# A nanobody against a helical face of a Helicobacter methyltransferase

A phenylalanine projects from a helix of this class I SAM-dependent methyltransferase from Helicobacter, with an aspartate and a tyrosine beside it. A second, alanine-rich helix and an adjoining strand make up much of the remaining site. The binder was a 119-residue nanobody, numbered sequentially along its chain. All structures and binding effects described here were computed, and experiments would be needed to confirm them.

Target sequence: MQSWENATYSGHCHLPFENESFEVVSLLAVLEHLYYPFDMMYEIARVLKPGGCLILTVPSHLAKPVLEFLSFRLKIVSEEEIRDHKRYYDRKDLASLVAASPHLRLVKHTYFQLGMNNFAVIEKER

Starting nanobody: QVQLQESGGGLVQSGGSLRLSCAASRNILSFNAMGWYRQAPGNQRELVASITNDGMTHYVDSVKGRFTISRDIAENTVYLQMNSLNPEDTAVYYCKGTRLEDDYRYDYWGKGTQVTVSS

In silico complex, binder last:
């Protein structure tokens, strides 16, 4: 089973892999840092084999106020820190991202960490 | 029945502009995403731009800065503004709406509109 982790998130995504190279790709706590989440999804769909899957986690909208509260309590709030989080996701946001991407479908979703995080399995159509 | 109807295609000189329209027979927010695809002769149909129901947009690299996807929710219409066109943009352009329901993806396609960019 081939898998790949860690993606560049500071710019446009061009993964250095051939089409249909991996059975499994994981994005654990990556998506919230991407300037171009659709570019990443597009490239993942390209490098997945038909029937392969993407496994991901990403903080939910509920995580935002908790992180902001802890930031205020620890030190003066920085606008740079607020800008580090590009996007928070709920199930609908993940479904829409998958819908915008060719050949992908959302096959499993659950919340964890008291609803502050999403777990999802996304499959490339065969 | 879901219907998508493209219009606005045609012949334009290199460097010119066109605006494509995709009129939908139902509320466009009922789709999880809508988008534009294109297919040149001998090629596979490829994504050009997409927009989610909450307004997030995505563009492939070859059109970034030149094309803009937008929508008018009241008119149930999605647009593609195409500027600085070049001959490589010549293709049939298709509107797509995608709805995810439970475990299934439902794709709805328009019939396509021809865009031809002359040198």
């Amino acid at each position: 089973m081939q898998s790949w982790e860690n993606a560049t998130y500071s710019g446009h995504c061009h993964l250095p892999f051939e089409n249909e190279s991996f059975e499994v790709v994981s994005l654990l706590a990556v998506l919230e840092h991407l300037y171009y989440p659709f570019d990443m999804m597009y490239e993942i769909a390209r490098v997945l084999k038909p029937g392969g899957c993407l496994i991901l986690t990403v903080p939910s909208h509920l995580a935002k106020p908790v992180l902001e509260f802890l930031s205020f309590r620890l030190k003066i709030v920085s606008e740079e820190e607020i800008r580090d989080h590009k996007r928070y996701y709920d199930r609908k946001d993940l479904a829409s991202l998958v819908a915008a991407s060719p050949h992908l479908r959302l096959v499993k979703h659950t919340y964890f960490q008291l609803g502050m995080n999403n777990f999802a399995v996304i499959e490339k159509e065969r | 029945q879901v219907q998508l109807q493209e219009s606005g295609g045609g012949l334009v000189q290199s460097g010119g502009s066109l605006r494509l329209s995709c009129a939908a027979s139902r509320n466009i927010l009922s789709f999880n995403a809508m988008g534009w695809y294109r297919q040149a002769p001998g090629n596979q149909r490829e994504l050009v731009a997409s927009i989610t129901n909450d307004g997030m947009t995505h563009y492939v690299d070859s059109v970034k800065g030149r094309f803009t996807i937008s929508r008018d929710i009241a008119e149930n219409t999605v647009y593609l503004q195409m500027n600085s066109l070049n001959p490589e943009d010549t293709a049939v352009y298709y509107c797509k709406g995608t709805r995810l329901e439970d475990d299934y993806r439902y794709d709805y396609w328009g019939k396509g509109t021809q865009v031809t960019v002359s040198s």

Each variant was made from the running best, initially the starting nanobody, and compared with it.

## CDR2 and CDR1 against the helices

The first mutation was Asp54Gly in CDR2, where the aspartate formed a salt bridge with target Arg87 while lying near the like-charged target Asp93. The change was computed to be unfavorable. The variant could not be placed reliably on the target, so its contacts are unknown. Losing the bridge, or loosening the loop with glycine, may have outweighed any relief from repulsion.

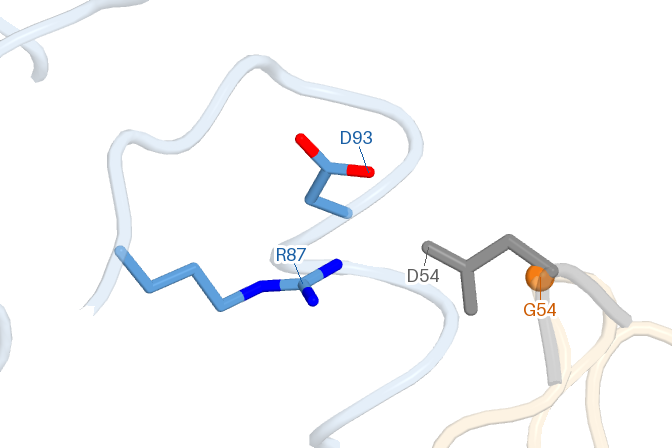
Asp54Gly overlaid on the starting pose near target Arg87 and Asp93, with the old side chain gray, the new residue orange and target residues blue. Here and below, any dashes link polar atoms that lie close in one sampled model; the discussion ignores those that don't recur across predictions.

His58Tyr, also in CDR2, replaced a histidine that lay against target Phe38 and Asp39 and hydrogen-bonded to the latter. The modelled interface was essentially unchanged in quality. Tyrosine gave up that bond but reached target Tyr42, while CDR3 lost its contact with target Val98 and a backbone hydrogen bond to target Arg105. Gains and losses may have cancelled.

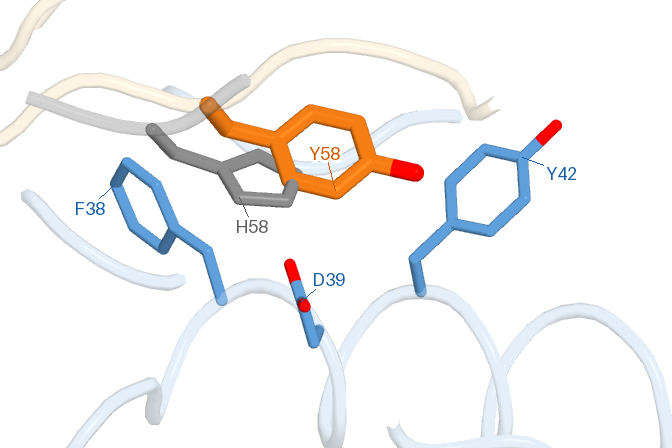
His58Tyr beside target Phe38, Asp39 and Tyr42.

In CDR1, Ala33Trp put the largest side chain where a methyl group had rested on target Ala99 and Ala100. The modelled interface deteriorated, and no dependable pose emerged. Alanines facing each other allow a very close approach, which probably left no room for an indole.

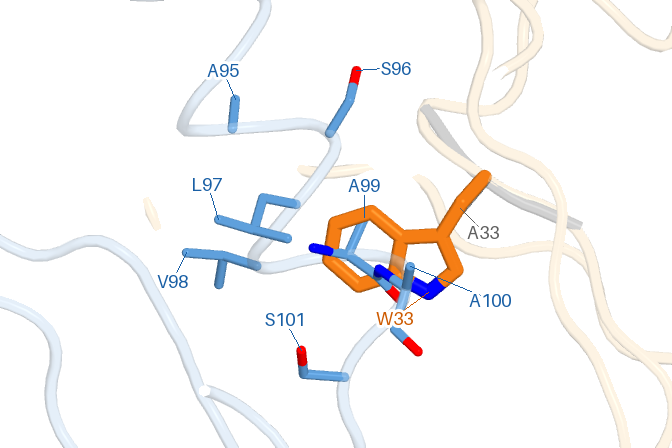
Ala33Trp overlaid on the starting pose along target residues Ala95 to Ser101.

Next door, Asn32Lys altered a residue that touched target Ala99 and made a backbone hydrogen bond with target Ser96. This was computed to be unfavorable. With the binding mode uncertain, I can only suggest that a long, positive side chain suited this stretch of helix poorly.

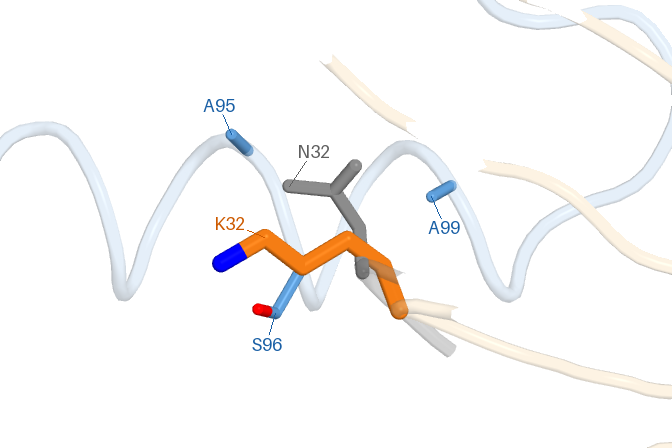
Asn32Lys near target Ala95, Ser96 and Ala99.

Thr52Glu introduced a charge at a CDR2 position that contacted target Phe38 and Ser96. The modelled interface deteriorated, again without a trustworthy pose. A carboxylate pressed between an aromatic ring and a helix would have to shed water, a plausible cost even with target Arg87 in the vicinity.

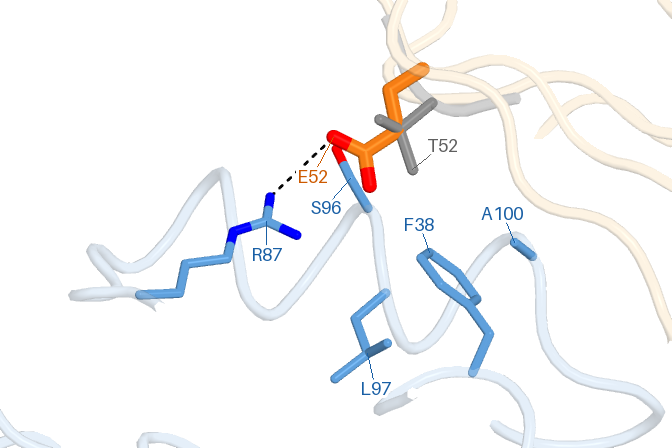
Thr52Glu among target Phe38, Arg87, Ser96, Leu97 and Ala100.

His58Phe returned to the histidine that touched target Phe38 and hydrogen-bonded to Asp39. The mutation was computed to be favorable and gave a new running best. Like tyrosine, phenylalanine spanned target Phe38, Asp39 and Tyr42, but this time the CDR3 contacts survived. The histidine's hydrogen bond was apparently dispensable, and a ring without a hydroxyl may have settled more easily into the aromatic patch.

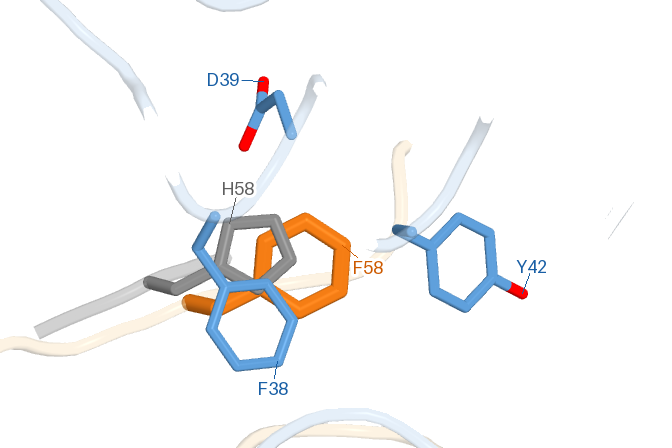
His58Phe against target Phe38, Asp39 and Tyr42.

Asn32Asp changed the charge, but hardly the shape, of the CDR1 residue contacting target Ser96 and Ala99. The modelled interface improved, and the mutation was carried forward with Phe58. Aspartate kept the backbone bond to Ser96 and left Ala99, while binder Asn53 gained its own backbone bond to Ser96. No salt bridge appeared. Given the lysine result, a short acidic residue may have suited the local electrostatics or loop conformation better.

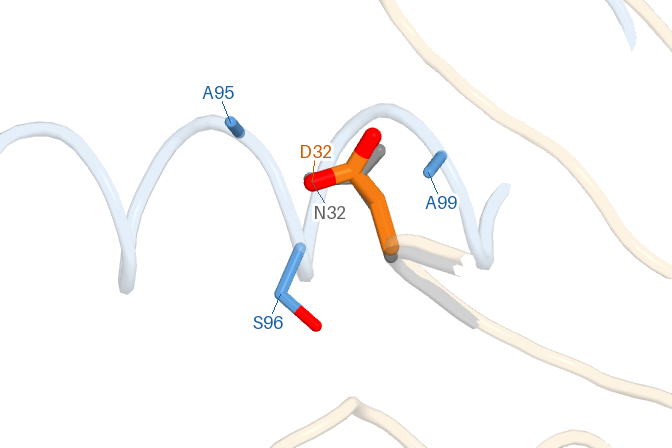
Asn32Asp near target Ala95, Ser96 and Ala99.

## Around the alanine-rich helix

Leu100Met exchanged the CDR3 leucine covering target Ala95, Val98 and Ala99 for a more flexible hydrophobe. The computed effect was neutral, so leucine stayed. Methionine kept those partners and extended to target Arg105 and Leu106 on the strand. The extra reach may have been offset by the cost of ordering a flexible chain.

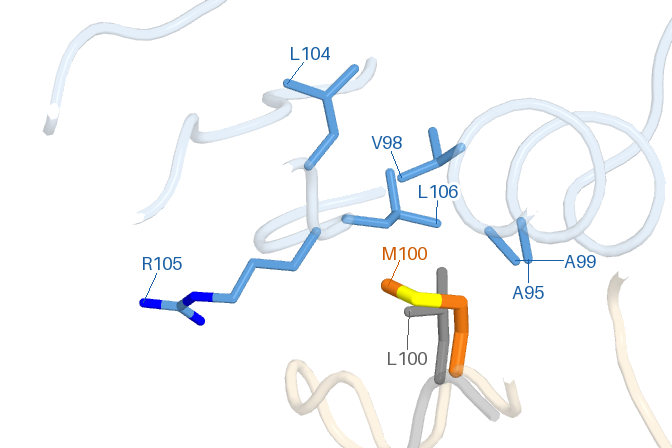
Leu100Met between target Ala95, Val98 and Ala99 and strand residues Leu104 to Leu106.

Ser50Gly/Asp54Tyr changed CDR2 in two places. In the running best, Ser50 touched target Phe38 and Ala100 and hydrogen-bonded to the Ala100 backbone, while Asp54 bridged to target Arg87. The pair was computed to be unfavorable. Gly50 made no stable contact, Tyr54 lay on target Asp93 and Ser96, and binder Phe58 shifted from target Asp39 and Tyr42 toward Ala100. Losing polar anchors probably let the loop slide, though the blame cannot be divided between the mutations.

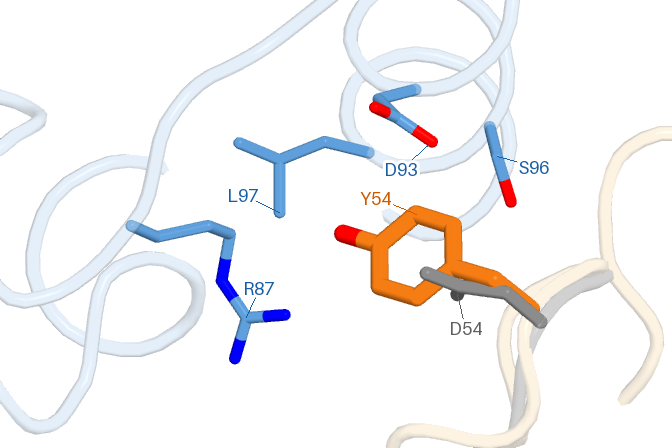
Asp54Tyr, one mutation of the pair, near target Arg87, Asp93, Ser96 and Leu97.

Thr52Val swapped a hydroxyl for a methyl on a residue that now contacted target Ser96 and Leu97. The modelled interface neither improved nor deteriorated appreciably, and the variant was set aside. Val52 touched target Phe38 and Ser96, and binder Met56 also met Phe38, but Ser50 left that ring and Asn53 lost its backbone bond. This looked like an even trade, with a small branched residue fitting whether or not it carried a hydroxyl.

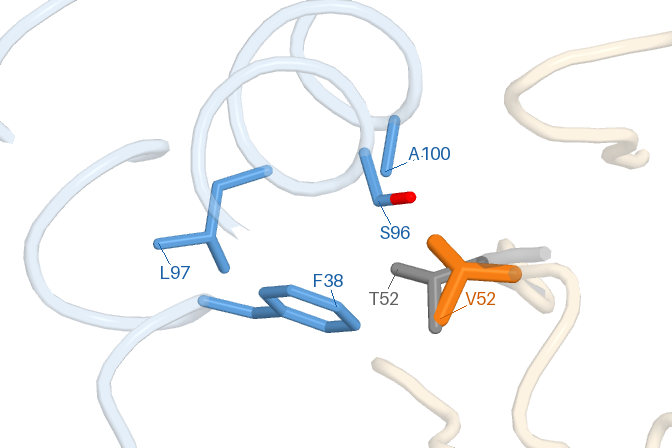
Thr52Val among target Phe38, Ser96, Leu97 and Ala100.

In CDR3, Thr98Arg lengthened a residue whose only partner was target Ala99. The mutation was computed to be unfavorable. Arg98 formed a salt bridge with target Glu125 and hydrogen bonds to the backbone of target Ser101 and Leu104. However, the binder's own Arg105 lost its bonds to the backbone of target Val98, Ala99 and Ser101. The arginines seem to have competed for the end of the helix, where exposed carbonyls attract positive groups.

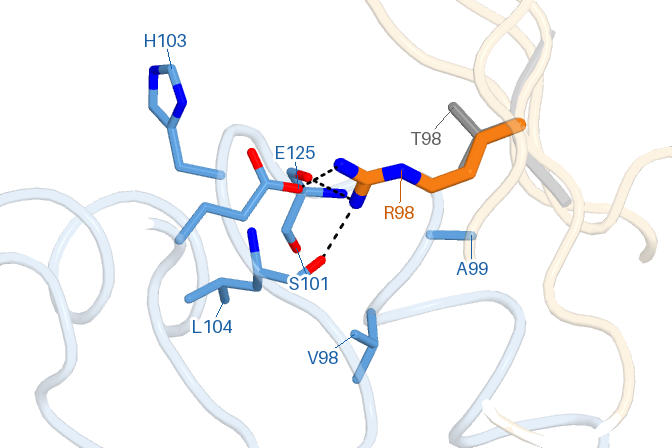
Thr98Arg near target Val98, Ala99, Ser101, His103, Leu104 and Glu125.

Asp32Gln/Leu100Ile altered both the CDR1 aspartate bonded through the backbone to target Ser96 and the CDR3 leucine on target Ala95, Val98 and Ala99. The modelled interface deteriorated. Gln32 retained the bond, but Ile100 missed Val98. Binder Asp103 gained a salt bridge with target Arg91 while losing its hold on target Arg105 and Val107. Isoleucine's earlier branching may have shifted CDR3, although removing the charge at position 32 could equally have mattered.

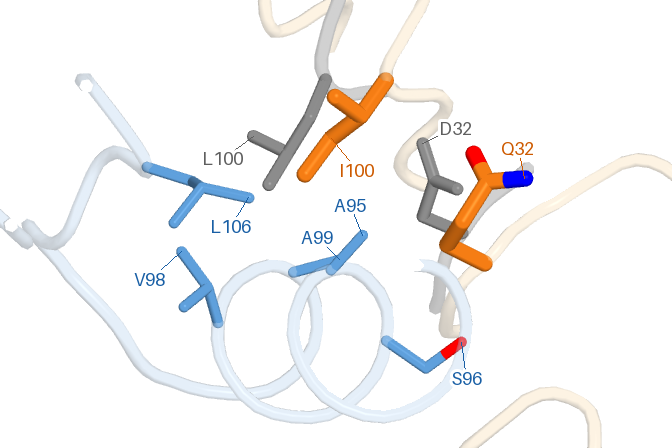
Asp32Gln/Leu100Ile with target Ala95, Ser96, Val98, Ala99 and Leu106.

## CDR3 at the strand and CDR2 at the helix end

Thr52Val/Asp103Pro combined the earlier mutation of the threonine on target Ser96 and Leu97 with a change in CDR3, where Asp103 touched target Val107 and made a backbone hydrogen bond with target Arg105. The combination was computed to be favorable and became the running best.

Pro103 preserved both interactions, and binder Asp102 gained a salt bridge with target Arg91. Val52 again met target Phe38, while binder Asp32 and Asn53 lost their bonds to target Ser96. Since valine alone had been neutral on the same background, the gain probably came from proline or from the pairing. Proline may have stiffened the loop in a shape that fitted the strand.

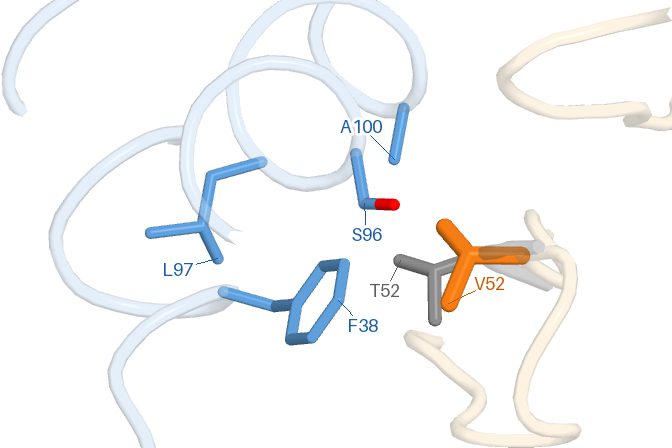
Thr52Val, one mutation of the pair, among target Phe38, Ser96, Leu97 and Ala100.

Pro103Trp/Arg105Phe made two CDR3 residues aromatic: the proline lying on the target strand, and the arginine bonded to the backbone of target Val98, Ala99, Ser101 and Leu104. The modelled interface deteriorated sharply. Trp103 spread over target Arg91 and Leu106 through His109, and Phe105 lay across helix and strand. Yet the hydrogen bonds at both positions vanished, and binder Leu100 left target Val98 and Ala99. Broad packing apparently could not replace the polar network, though neither mutation was tested alone.

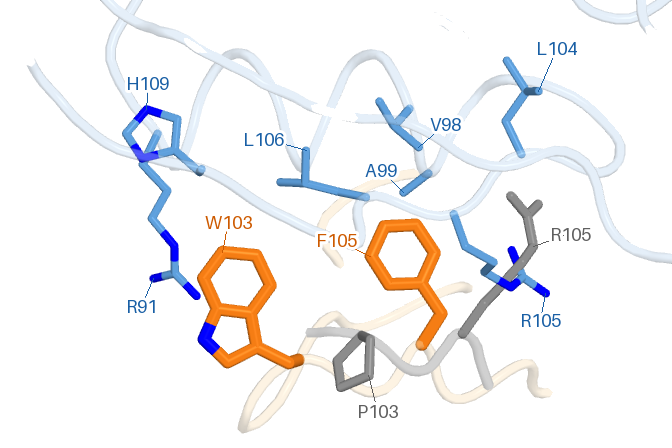
Pro103Trp/Arg105Phe with target Arg91, Val98, Ala99, Leu104, Arg105, Leu106 and His109.

Ser50Asp placed a charge on the CDR2 residue that touched target Ala100 and hydrogen-bonded to its backbone. It was computed to be strongly unfavorable. Asp50 still touched Ala100, but the bond was gone. Serine probably donated to a carbonyl there, which a carboxylate cannot do, leaving a poorly solvated charge facing a partly negative oxygen.

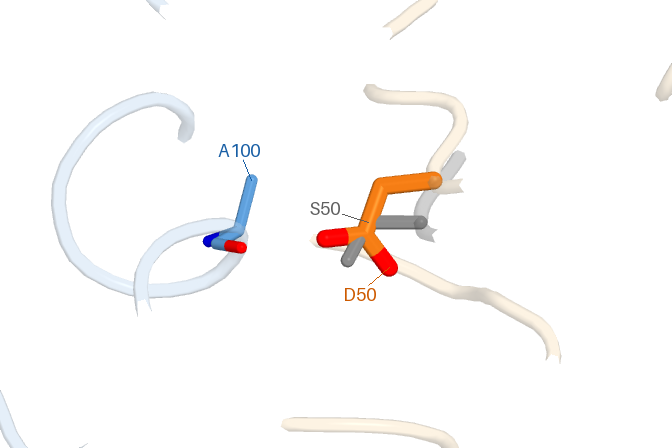
Ser50Asp beside target Ala100.

## What this surface asks of a binder

The best design overall carried Asn32Asp/Thr52Val/His58Phe/Asp103Pro. Its modelled interface was greatly improved over the start, although the predicted complex was only moderately confident.

Final nanobody: QVQLQESGGGLVQSGGSLRLSCAASRNILSFDAMGWYRQAPGNQRELVASIVNDGMTFYVDSVKGRFTISRDIAENTVYLQMNSLNPEDTAVYYCKGTRLEDPYRYDYWGKGTQVTVSS

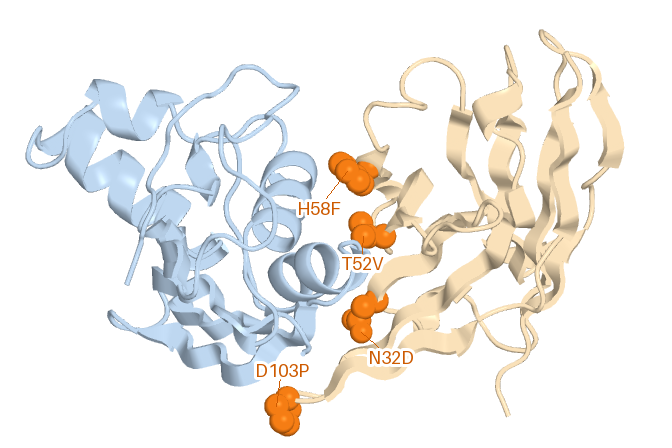
The final complex, with the target pale blue, the binder pale orange and the side chains that differ from the start as orange spheres.

The predictions favored a close fit to the alanine-rich helix, held by well-placed polar groups. At its end, binder Arg105 and Ser50 hydrogen-bonded to the target backbone. Along its side, binder positions 33 and 98 were best left small, position 100 took leucine or methionine, and position 32 did best as aspartate.

Target Phe38 and Tyr42 were predicted to prefer phenylalanine at binder position 58, with valine or threonine at 52 on the other side of Phe38. The target strand suited proline at binder position 103, tested alongside Val52. Around the edge, binder Asp54, Asp102 and Lys64 paired with target Arg87, Arg91 and Asp39, respectively.

The predictions argued against bulk at binder position 33, lysine at 32, acids at 50 or 52, a competing arginine at 98, and giving up Asp54. Extra contacts did not help when they came at the expense of hydrogen bonds to the target backbone.